Mutating a minibinder against Dirigent protein 5

The target is Dirigent protein 5 from Arabidopsis thaliana.

Target sequence: ARKPSKSQPKPCKNFVLYYHDIMFGVDDVQNATSAAVTNPPGLGNFKFGKLVIFDDPMTIDKNFQSEPVARAQGFYFYDMKNDYNAWFAYTLVFNSTQHKGTLNIMGADLMMVQSRDLSVVGGTGDFFMSRGIVTFETDTFEGAKYFRVKMDIKLYECY

Starting binder: SDSKDEILAQIQELIEQAENGGDSEAIEDALFFIEIYARNKGLGDDEEIREALEELREILDRR

Predicted structure:
Amino acid sequence: ARKPSKSQPKPCKNFVLYYHDIMFGVDDVQNATSAAVTNPPGLGNFKFGKLVIFDDPMTIDKNFQSEPVARAQGFYFYDMKNDYNAWFAYTLVFNSTQHKGTLNIMGADLMMVQSRDLSVVGGTGDFFMSRGIVTFETDTFEGAKYFRVKMDIKLYECY
Amino acid sequence: SDSKDEILAQIQELIEQAENGGDSEAIEDALFFIEIYARNKGLGDDEEIREALEELREILDRR
């Protein structure tokens, strides 16, 4: 994992959410929260070019059955020919008693690195014009069925 | 729980599926994600995990 070489500035807003992806599989299509759009053959063992669209719940705790406080909607794709790597672009949609608005997040998911940063590139509503960092930390994978990512969201521009 | 124990348990479950005629494509898909998870947790070179994966591969090859 990459460690910061020095302490980060204090964010104006910080919260931790858990992202849950219930992957499309042959046995449980109705419960899946993500689906592969492309699955190109012949591009090697790292699924280069496979794109997955998701509509994933975001919860305060690790229980995927908990009431979501937001939904993560967007896509990721595998973008490295010779090793595992992904790239994410998504919106966190908040429509709760605590927050109403969106955050837009994008960047490389360096999936072989335990803790990795993506960018908050904007927001709407309660998150108007937000900028920040989301730190991904893989919490668990369960085969090709499910994965959970801890998302530590730090906003540095809050209006 | 320990990530290593979790990974080994998942590999053992796939071995059972492979021995009981489970779908090869489904098993291969799960292997893809298990390798990502192991490497993410710093366990990509763990000898016990490698040996378990080798056993599973041998079972799949002989089917």
């Amino acid at each position: 994992a990459r460690k910061p070489s020095k302490s980060q500035p204090k964010p104006c807003k910080n919260f931790v959410l858990y992202y849950h992806d219930i992957m499309f599989g042959v046995d449980d299509v109705q419960n899946a929260t993500s689906a592969a759009v492309t699955n190109p053959p012949g591009l090697g063992n790292f699924k280069f070019g496979k794109l997955v669209i998701f509509d994933d719940p975001m919860t305060i705790d690790k229980n995927f059955q908990s009431e979501p406080v937001a939904r993560a909607q967007g896509f990721y794709f595998y973008d490295m020919k010779n090793d595992y790597n992904a790239w994410f672009a998504y919106t966190l949609v908040f429509n709760s008693t605590q927050h109403k608005g969106t955050l837009n997040i994008m960047g490389a998911d360096l999936m072989m690195v335990q803790s990795r940063d993506l960018s908050v590139v904007g927001g709407t509503g309660d998150f108007f014009m937000s900028r920040g960092i989301v730190t991904f930390e893989t919490d668990t994978f369960e085969g090709a069925k499910y994965f959970r990512v801890k998302m530590d969201i730090k906003l540095y521009e809050c209006y | 729980s320990d990530s290593k124990d979790e990974i080994l348990a998942q590999i053992q479950e796939l071995i059972e599926q492979a021995e009981n005629g489970g779908d090869s494509e489904a098993i291969e898909d799960a292997l893809f994600f298990i390798e990502i998870y192991a490497r993410n947790k710093g366990l990509g070179d763990d000898e016990e995990i490698r040996e378990a994966l080798e056993e599973l591969r041998e079972i799949l090859d002989r089917r």

Every structure and binding outcome here is a computed prediction, not a measurement.

Q: The binder's Ala30 rests on target Gly143, while its Tyr37 hydrogen-bonds to target Thr140 and touches Phe141. Is the A30G/Y37F variant predicted to bind more strongly?

A: No, it appears comparable, so the start remains the working design. Gly30 hardly reaches the target, and Phe37 lies against target Thr138, Thr140 and Phe141. The tyrosine hydroxyl seems dispensable.

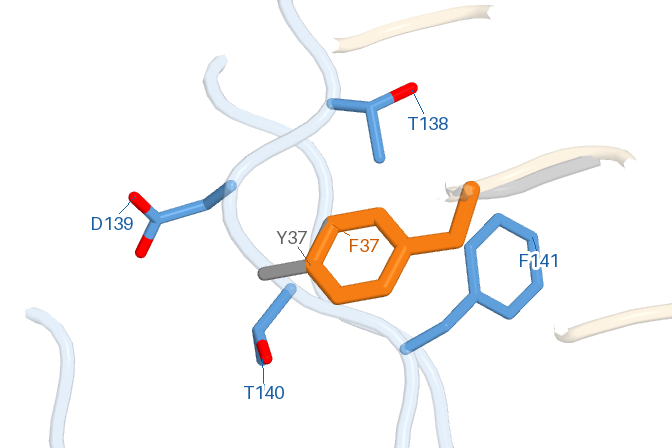
Y37F beside target Thr140 and Phe141, with the old side chain gray, the new one orange and target residues blue. These views use one predicted model apiece and draw its polar contacts as dashes; the text follows the consensus of the predictions, so the two can differ.

Q: Binder Glu35 hydrogen-bonds to target Tyr84, and Ile36 sits against target Tyr84, Met111 and Met112. Is E35W/I36L likely to make the binder stickier?

A: No, the prediction is unchanged, and neither mutation stays. Trp35 covers target Tyr84 and Met112, and Leu36 meets both methionines and Phe141. Binder Asp29 loses its salt bridge to target Lys47, perhaps offsetting the new packing.

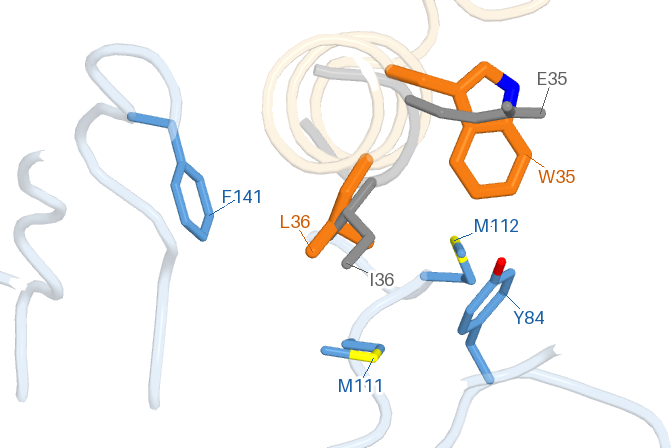
E35W/I36L among target Tyr84, Met111, Met112 and Phe141.

Q: Binder Phe32 touches target Phe46, Lys47, Tyr78 and Tyr84, and Phe33 touches target Met23, Phe141, Gly143 and Ala144. Is F32D/F33M predicted to bind tighter or looser?

A: Tighter, and it becomes the working design. Asp32 forms a salt bridge with target Lys47 and a hydrogen bond with Tyr84, while Met33 keeps only target Phe141 and Gly143. A carboxylate plausibly suits that amine and hydroxyl better than a ring does, though the two mutations are not tested separately.

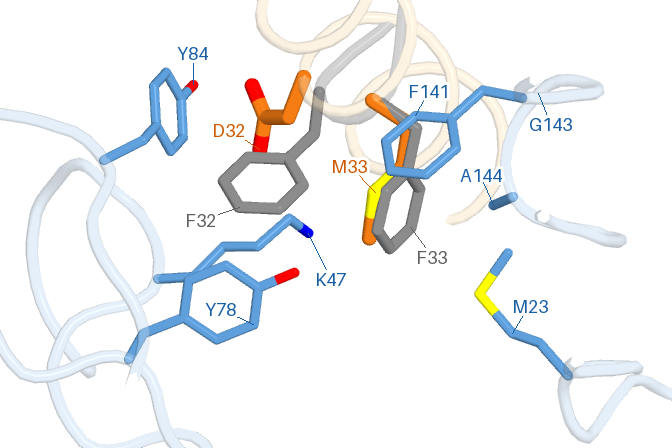
F32D/F33M near target Lys47, Tyr84 and Phe141.

Q: Binder Gln10 hydrogen-bonds to the target backbone at Phe141 and Gly143. Binder Asp29 pairs with target Lys47 and Lys50, Asp32 with Lys47, and Arg39 with Asp83. Is Q10E/D29E/D32F/R39L predicted to bind more strongly?

A: No, it appears to bind more weakly. Glu10 keeps the bond to target Gly143 and Glu29 keeps both lysines, but Phe32 and Leu39 offer only packing around target Tyr84. Their lost salt bridges may be the cost.

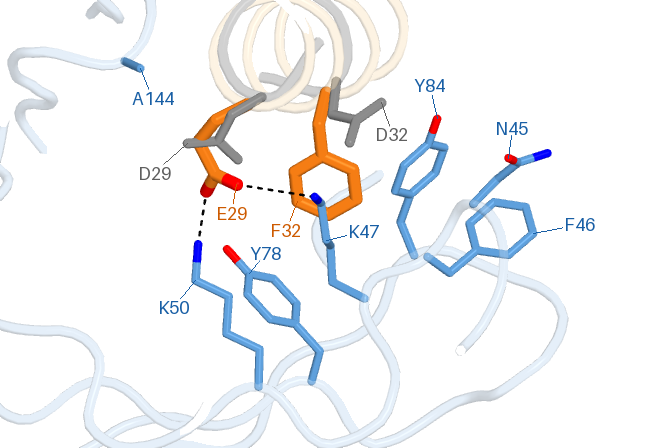
D32F and D29E near target Lys47, Lys50 and Tyr84.

Q: Binder Asp29 pairs with those target lysines, and Asn40 hydrogen-bonds to the target backbone at Met111 and Val113. Is D29E/N40Q likely to be stickier?

A: No, it is predicted to be slightly less sticky. Glu29 holds both lysines, while Gln40 trades target Val113 for Thr138. The longer amide may fit that stretch of backbone less well.

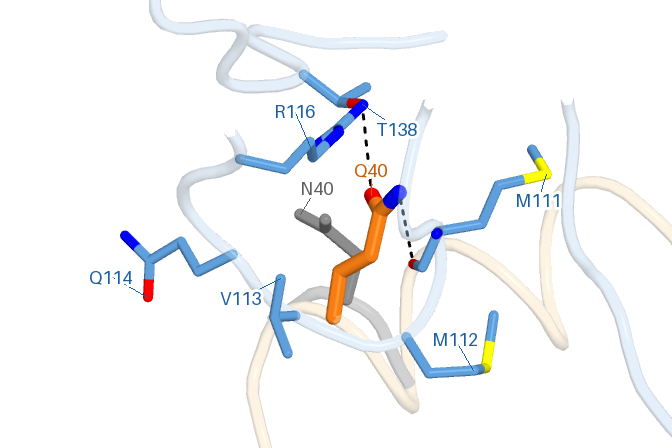
N40Q beside target Met111, Val113 and Thr138.

Q: With binder Gln10 on the target backbone and Asp29 on the target lysines, is Q10E/D29E expected to bind tighter or looser?

A: Neither; predicted affinity about matches the working design, which stays. Glu29 preserves the salt bridges and Glu10 only grazes the target. This suggests that either acid serves at 29 and that Gln10's bonds are not essential.

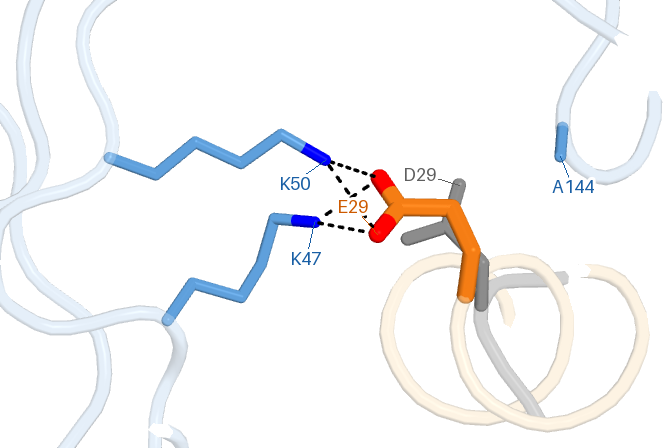
D29E with target Lys47, Lys50 and Ala144.

Q: Binder Gln10 also touches target Glu142, and Arg39 lies along target Met112 while pairing with Asp83. Is Q10L/R39I predicted to bind more strongly?

A: No, it appears far weaker. No reliable bound arrangement emerges, so new contacts cannot be read. Neither new side chain can hydrogen-bond or pair with a charge, which may be why.

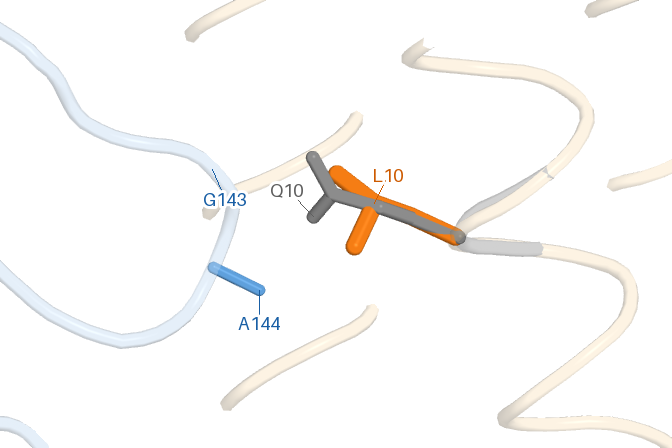
Q10L near target Gly143 and Ala144, with the old binder laid onto the new pose.

Q: Binder Gln10 and Asn40 bond to target backbone, Asp32 to target Lys47 and Tyr84, and Tyr37 covers target Thr138, Thr140 and Phe141. Is Q10E/D32F/Y37F/N40Q likely to be stickier?

A: No, it is modelled as less sticky. Glu10 and Phe37 lie against target Phe141, Phe32 replaces polar bonds with packing, and Gln40 again bonds to target Thr138 instead of Val113. Since Q10E and Y37F appear in neutral rounds, suspicion falls on the other two.

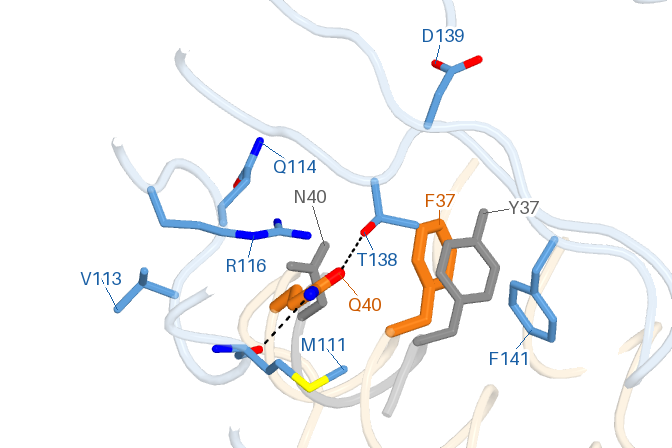
N40Q and Y37F near target Met111, Val113, Thr138 and Phe141.

Q: Binder Met33 touches target Phe141 and Gly143, and Tyr37 lies over target Thr138, Thr140 and Phe141. Is M33F/Y37F predicted to bind tighter or looser?

A: Tighter, and both mutations join the working design. Phe33 adds target Met23, Lys47 and Ala144, while Phe37 keeps the tyrosine's partners. The broad ring probably fills this site better than methionine, although Y37F may contribute.

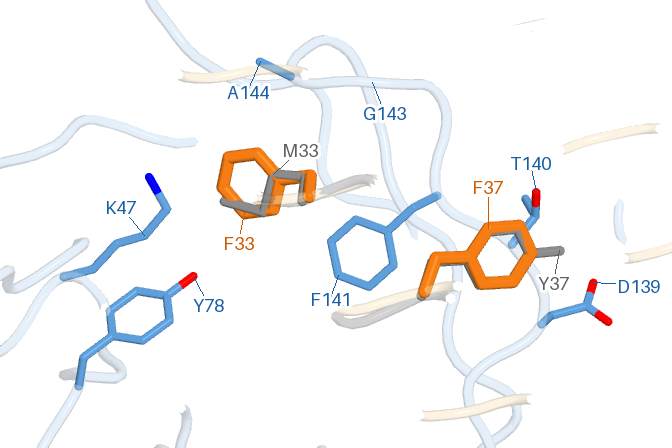
M33F/Y37F near target Lys47, Thr140, Phe141 and Ala144.

Q: Binder Gln10 and Ala30 meet target Gly143, Phe33 spans target Met23 and Phe141, and Asn40 holds target Met111 and Val113. Is Q10E/A30G/F33N/N40Q predicted to bind more strongly?

A: No, it appears weaker. Glu10 still bonds to target Gly143, Gly30 makes little contact, and Gln40 shifts a bond to target Thr138. Asn33 hydrogen-bonds to target Lys47, probably a poor return for the ring's packing.

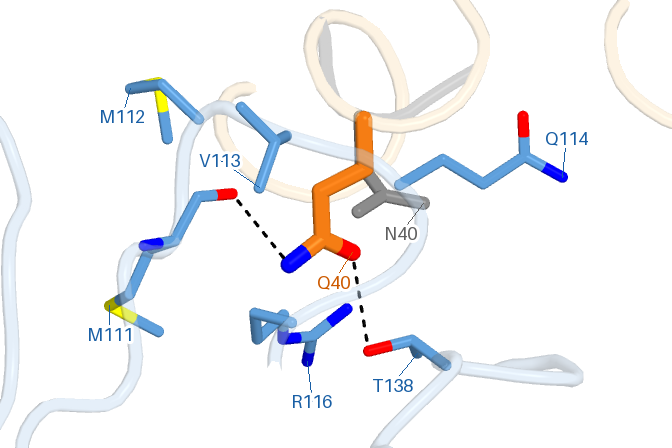
N40Q among target Met111, Val113 and Thr138.

Q: Binder Arg39 pairs with target Asp83, next to Asn40 on the target backbone. Is R39L/N40Q likely to make the binder stickier?

A: No, it is predicted to be far less sticky. Leu39 retains only target Met112, and Gln40 leaves target Met111 and Val113 for Gln114 and Thr138. Losing neighbouring polar anchors together may unseat this part of the helix.

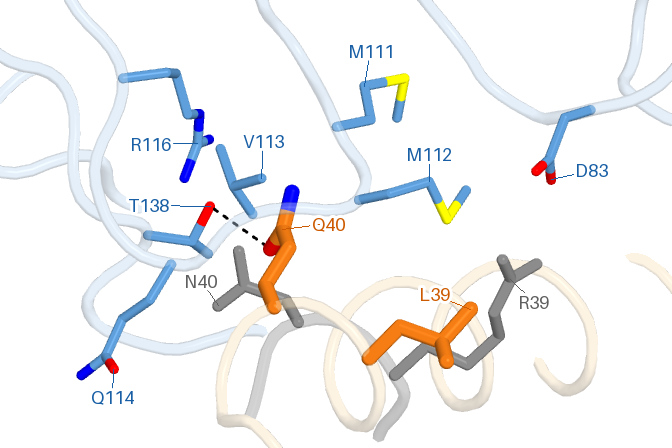
R39L/N40Q near target Asp83, Met112, Gln114 and Thr138.

Q: In the binder's first helix, Glu6 hydrogen-bonds to target Thr140, Ala9 has no steady partner, and Gln10 bonds to target Phe141 and Gly143. Binder Ala30 also touches Gly143. Is E6I/A9R/Q10E/A30G expected to bind tighter or looser?

A: Slightly tighter, and all four carry forward. Ile6 and Glu10 settle against target Phe141, as does binder Ile34, while Arg9 and Gly30 contact little or nothing. Enclosing that aromatic ring may explain the gain, but no single mutation can claim it.

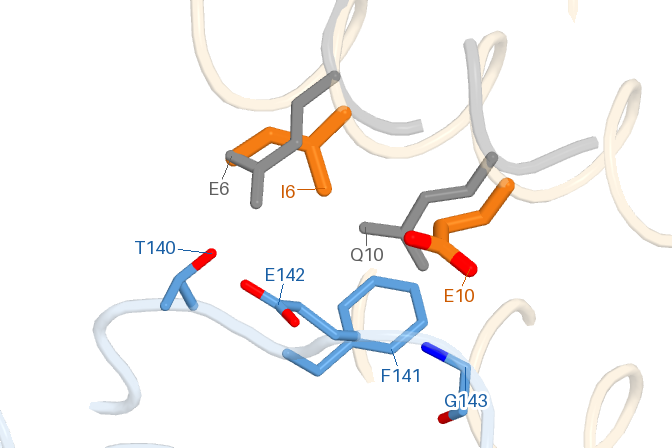
E6I and Q10E along target Thr140 to Gly143.

Q: Binder Glu10 touches target Phe141 and Glu142, and Asp32 bonds to target Lys47 and Tyr84. Is E10K/D32Q predicted to bind more strongly?

A: No, it appears much weaker, even though Lys10 gains a salt bridge to target Glu142. Gln32 hydrogen-bonds to target Lys47 but gives up the charge pairing and Tyr84, and binder Ile6 leaves target Phe141. Those losses apparently outweigh the new bridge.

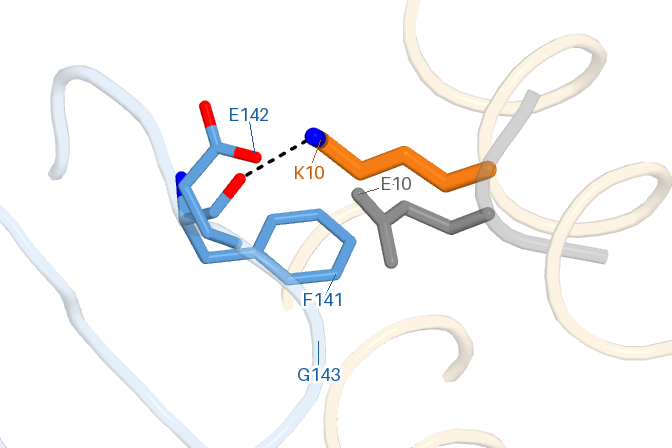
E10K beside target Phe141, Glu142 and Gly143.

Q: Binder Asp32, Glu35 and Ile36 surround target Tyr84, and Arg39 pairs with target Asp83. Is D32M/E35M/I36F/R39W likely to be stickier?

A: No, it is computed to be far less sticky, with no trustworthy placement on the target. Bulky nonpolar groups presumably suit this partly charged patch poorly, but no contacts can confirm that.

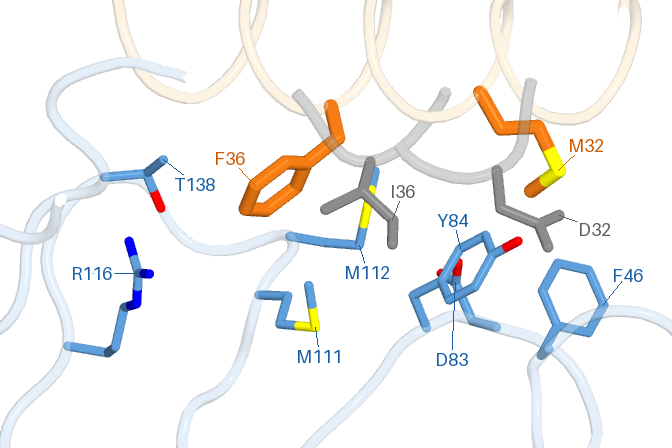
I36F and D32M near target Tyr84, Met111 and Met112.

Q: Binder Asp23 sits in a loop without a steady partner. Binder Asp32 pairs with target Lys47, Phe33 spans target Met23 and Phe141, and Asn40 holds target backbone. Is D23N/D32F/F33N/N40Q predicted to bind tighter or looser?

A: Far looser. Asn23 stays unengaged, Phe32 packs without a salt bridge, and Asn33 bonds to target Gly143 but loses Met23, Lys47 and Ala144. Gln40 adds target Gln114 and Thr138, which seemingly cannot compensate.

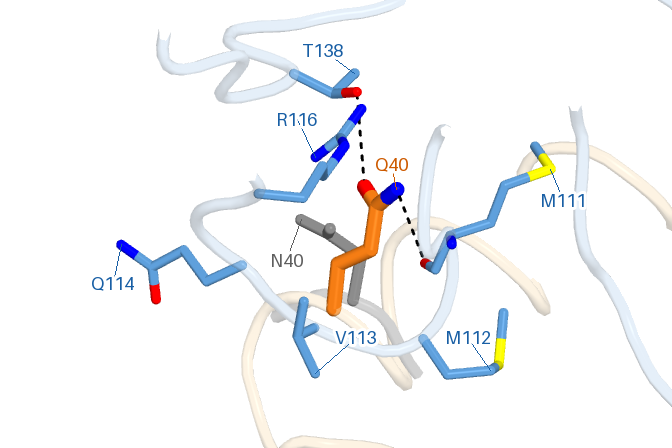
N40Q with target Met111, Val113, Gln114 and Thr138.

Q: Binder Glu10, Phe33 and Ile34 all touch target Phe141, and Asn40 bonds to target Met111 and Val113. Is E10F/F33A/I34S/N40Q predicted to bind more strongly?

A: No, it appears far weaker. Phe10 and Ala33 reach target Phe141, Ser34 scarcely does, and Gln40 loses target Val113. Shrinking 33 and 34 probably removes packing that a ring at 10 cannot replace.

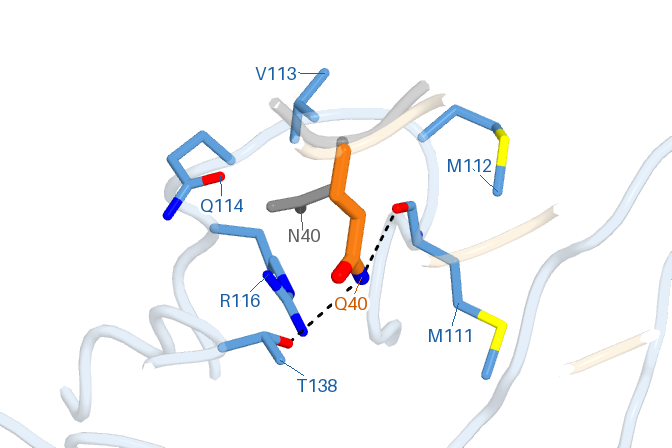
N40Q near target Met111, Val113 and Thr138.

Q: Binder Ile34 leans on target Phe141, and Lys41 hydrogen-bonds to the backbone of target Thr138. Is I34W/K41T likely to be stickier?

A: No, it is predicted to be much less sticky, and the complex is too uncertain to interpret. Tryptophan may crowd the interface, or threonine may fall short of the backbone.

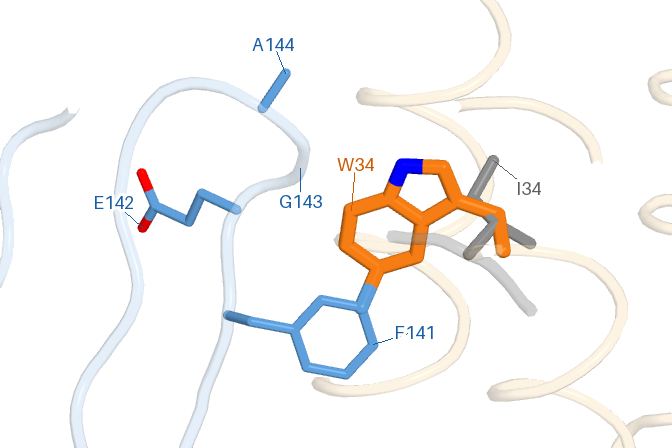
I34W beside target Phe141 to Ala144.

Q: Binder Glu13 has no lasting contact, Asp32 and Glu35 bond to target Tyr84, and Phe33 spans target Met23 and Phe141. Is E13K/D32V/F33N/E35V expected to bind tighter or looser?

A: Looser. Lys13 and Val35 find no steady partner, Val32 merely touches target Lys47 and Tyr84, and Asn33 meets target Phe141 and Gly143. Losing polar bonds and aromatic packing together is the likely cause.

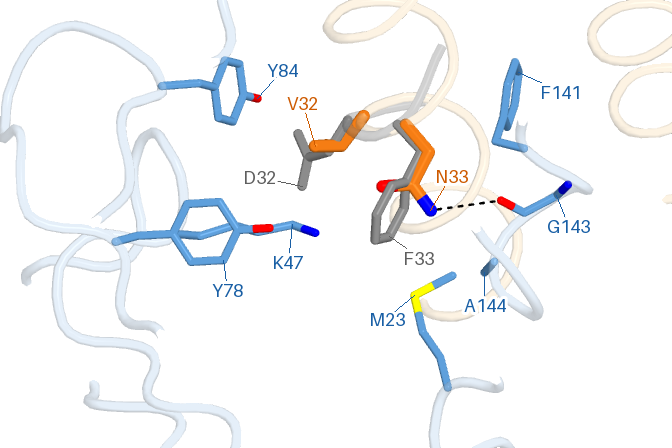
F33N and D32V near target Met23, Lys47, Tyr84 and Phe141.

Q: Binder Ile34 touches target Phe141, and Ile36 touches target Tyr84, Met111 and Met112. Is I34W/I36V predicted to bind more strongly?

A: No, it appears far weaker, and the binder sits differently. Trp34 still meets target Phe141, while Val36 exchanges target Met111 for Phe46. Both rounds with Trp34 fare badly, suggesting excess bulk, though neither isolates it.

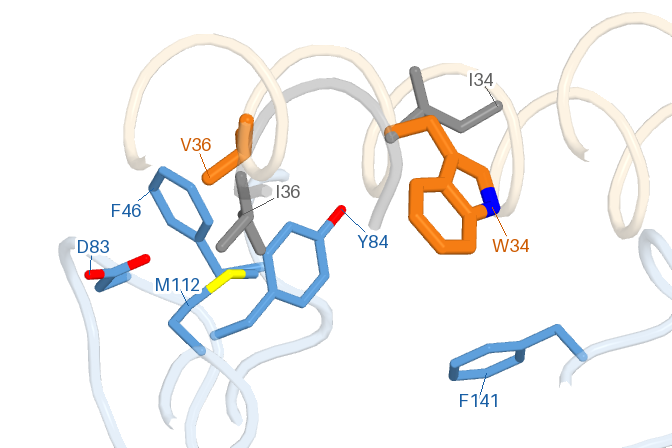
I34W/I36V near target Phe46, Tyr84, Met112 and Phe141, with the old binder laid onto the new pose.

The best design overall is E6I/A9R/Q10E/A30G/F32D/Y37F. It is predicted to bind far better than the start, with a confidently modelled interface.

Its sequence: SDSKDIILREIQELIEQAENGGDSEAIEDGLDFIEIFARNKGLGDDEEIREALEELREILDRR

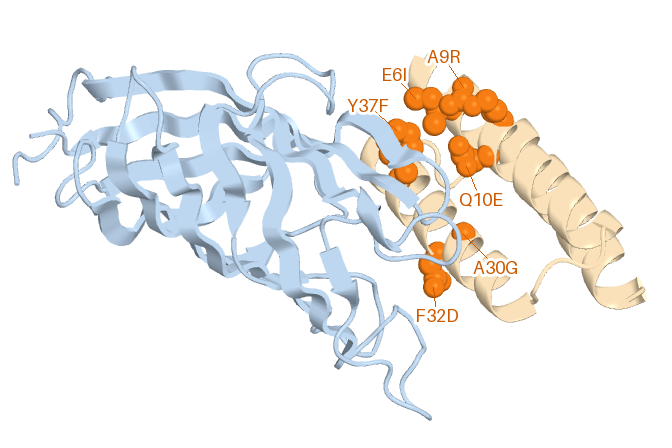
The whole final complex, with the target pale blue, the binder pale orange and side chains that differ from the start as orange spheres.

The predictions favor a binder whose second helix carries most of the interface, combining nonpolar packing with polar anchors. Around target Phe141, they favor phenylalanines at binder 33 and 37 and isoleucine at 34, supported by Ile6 and Glu10 from the first helix. Binder Ile36 supplies a medium-sized nonpolar group for target Tyr84, Met111 and Met112.

The favored anchors are acids at binder 29 and 32 for target Lys47, with Asp32 and Glu35 hydrogen-bonding to target Tyr84. Binder Arg39 pairs with target Asp83, the short amide of Asn40 fits the target backbone at Met111 and Val113, and Lys41 reaches that of target Thr138.

The predictions disfavor variants that remove the charge at binder 32 or 39, put a small residue at 33, place tryptophan at 34, or lengthen Asn40 to glutamine. Because these mutations always come with others, each preference is an inference across rounds.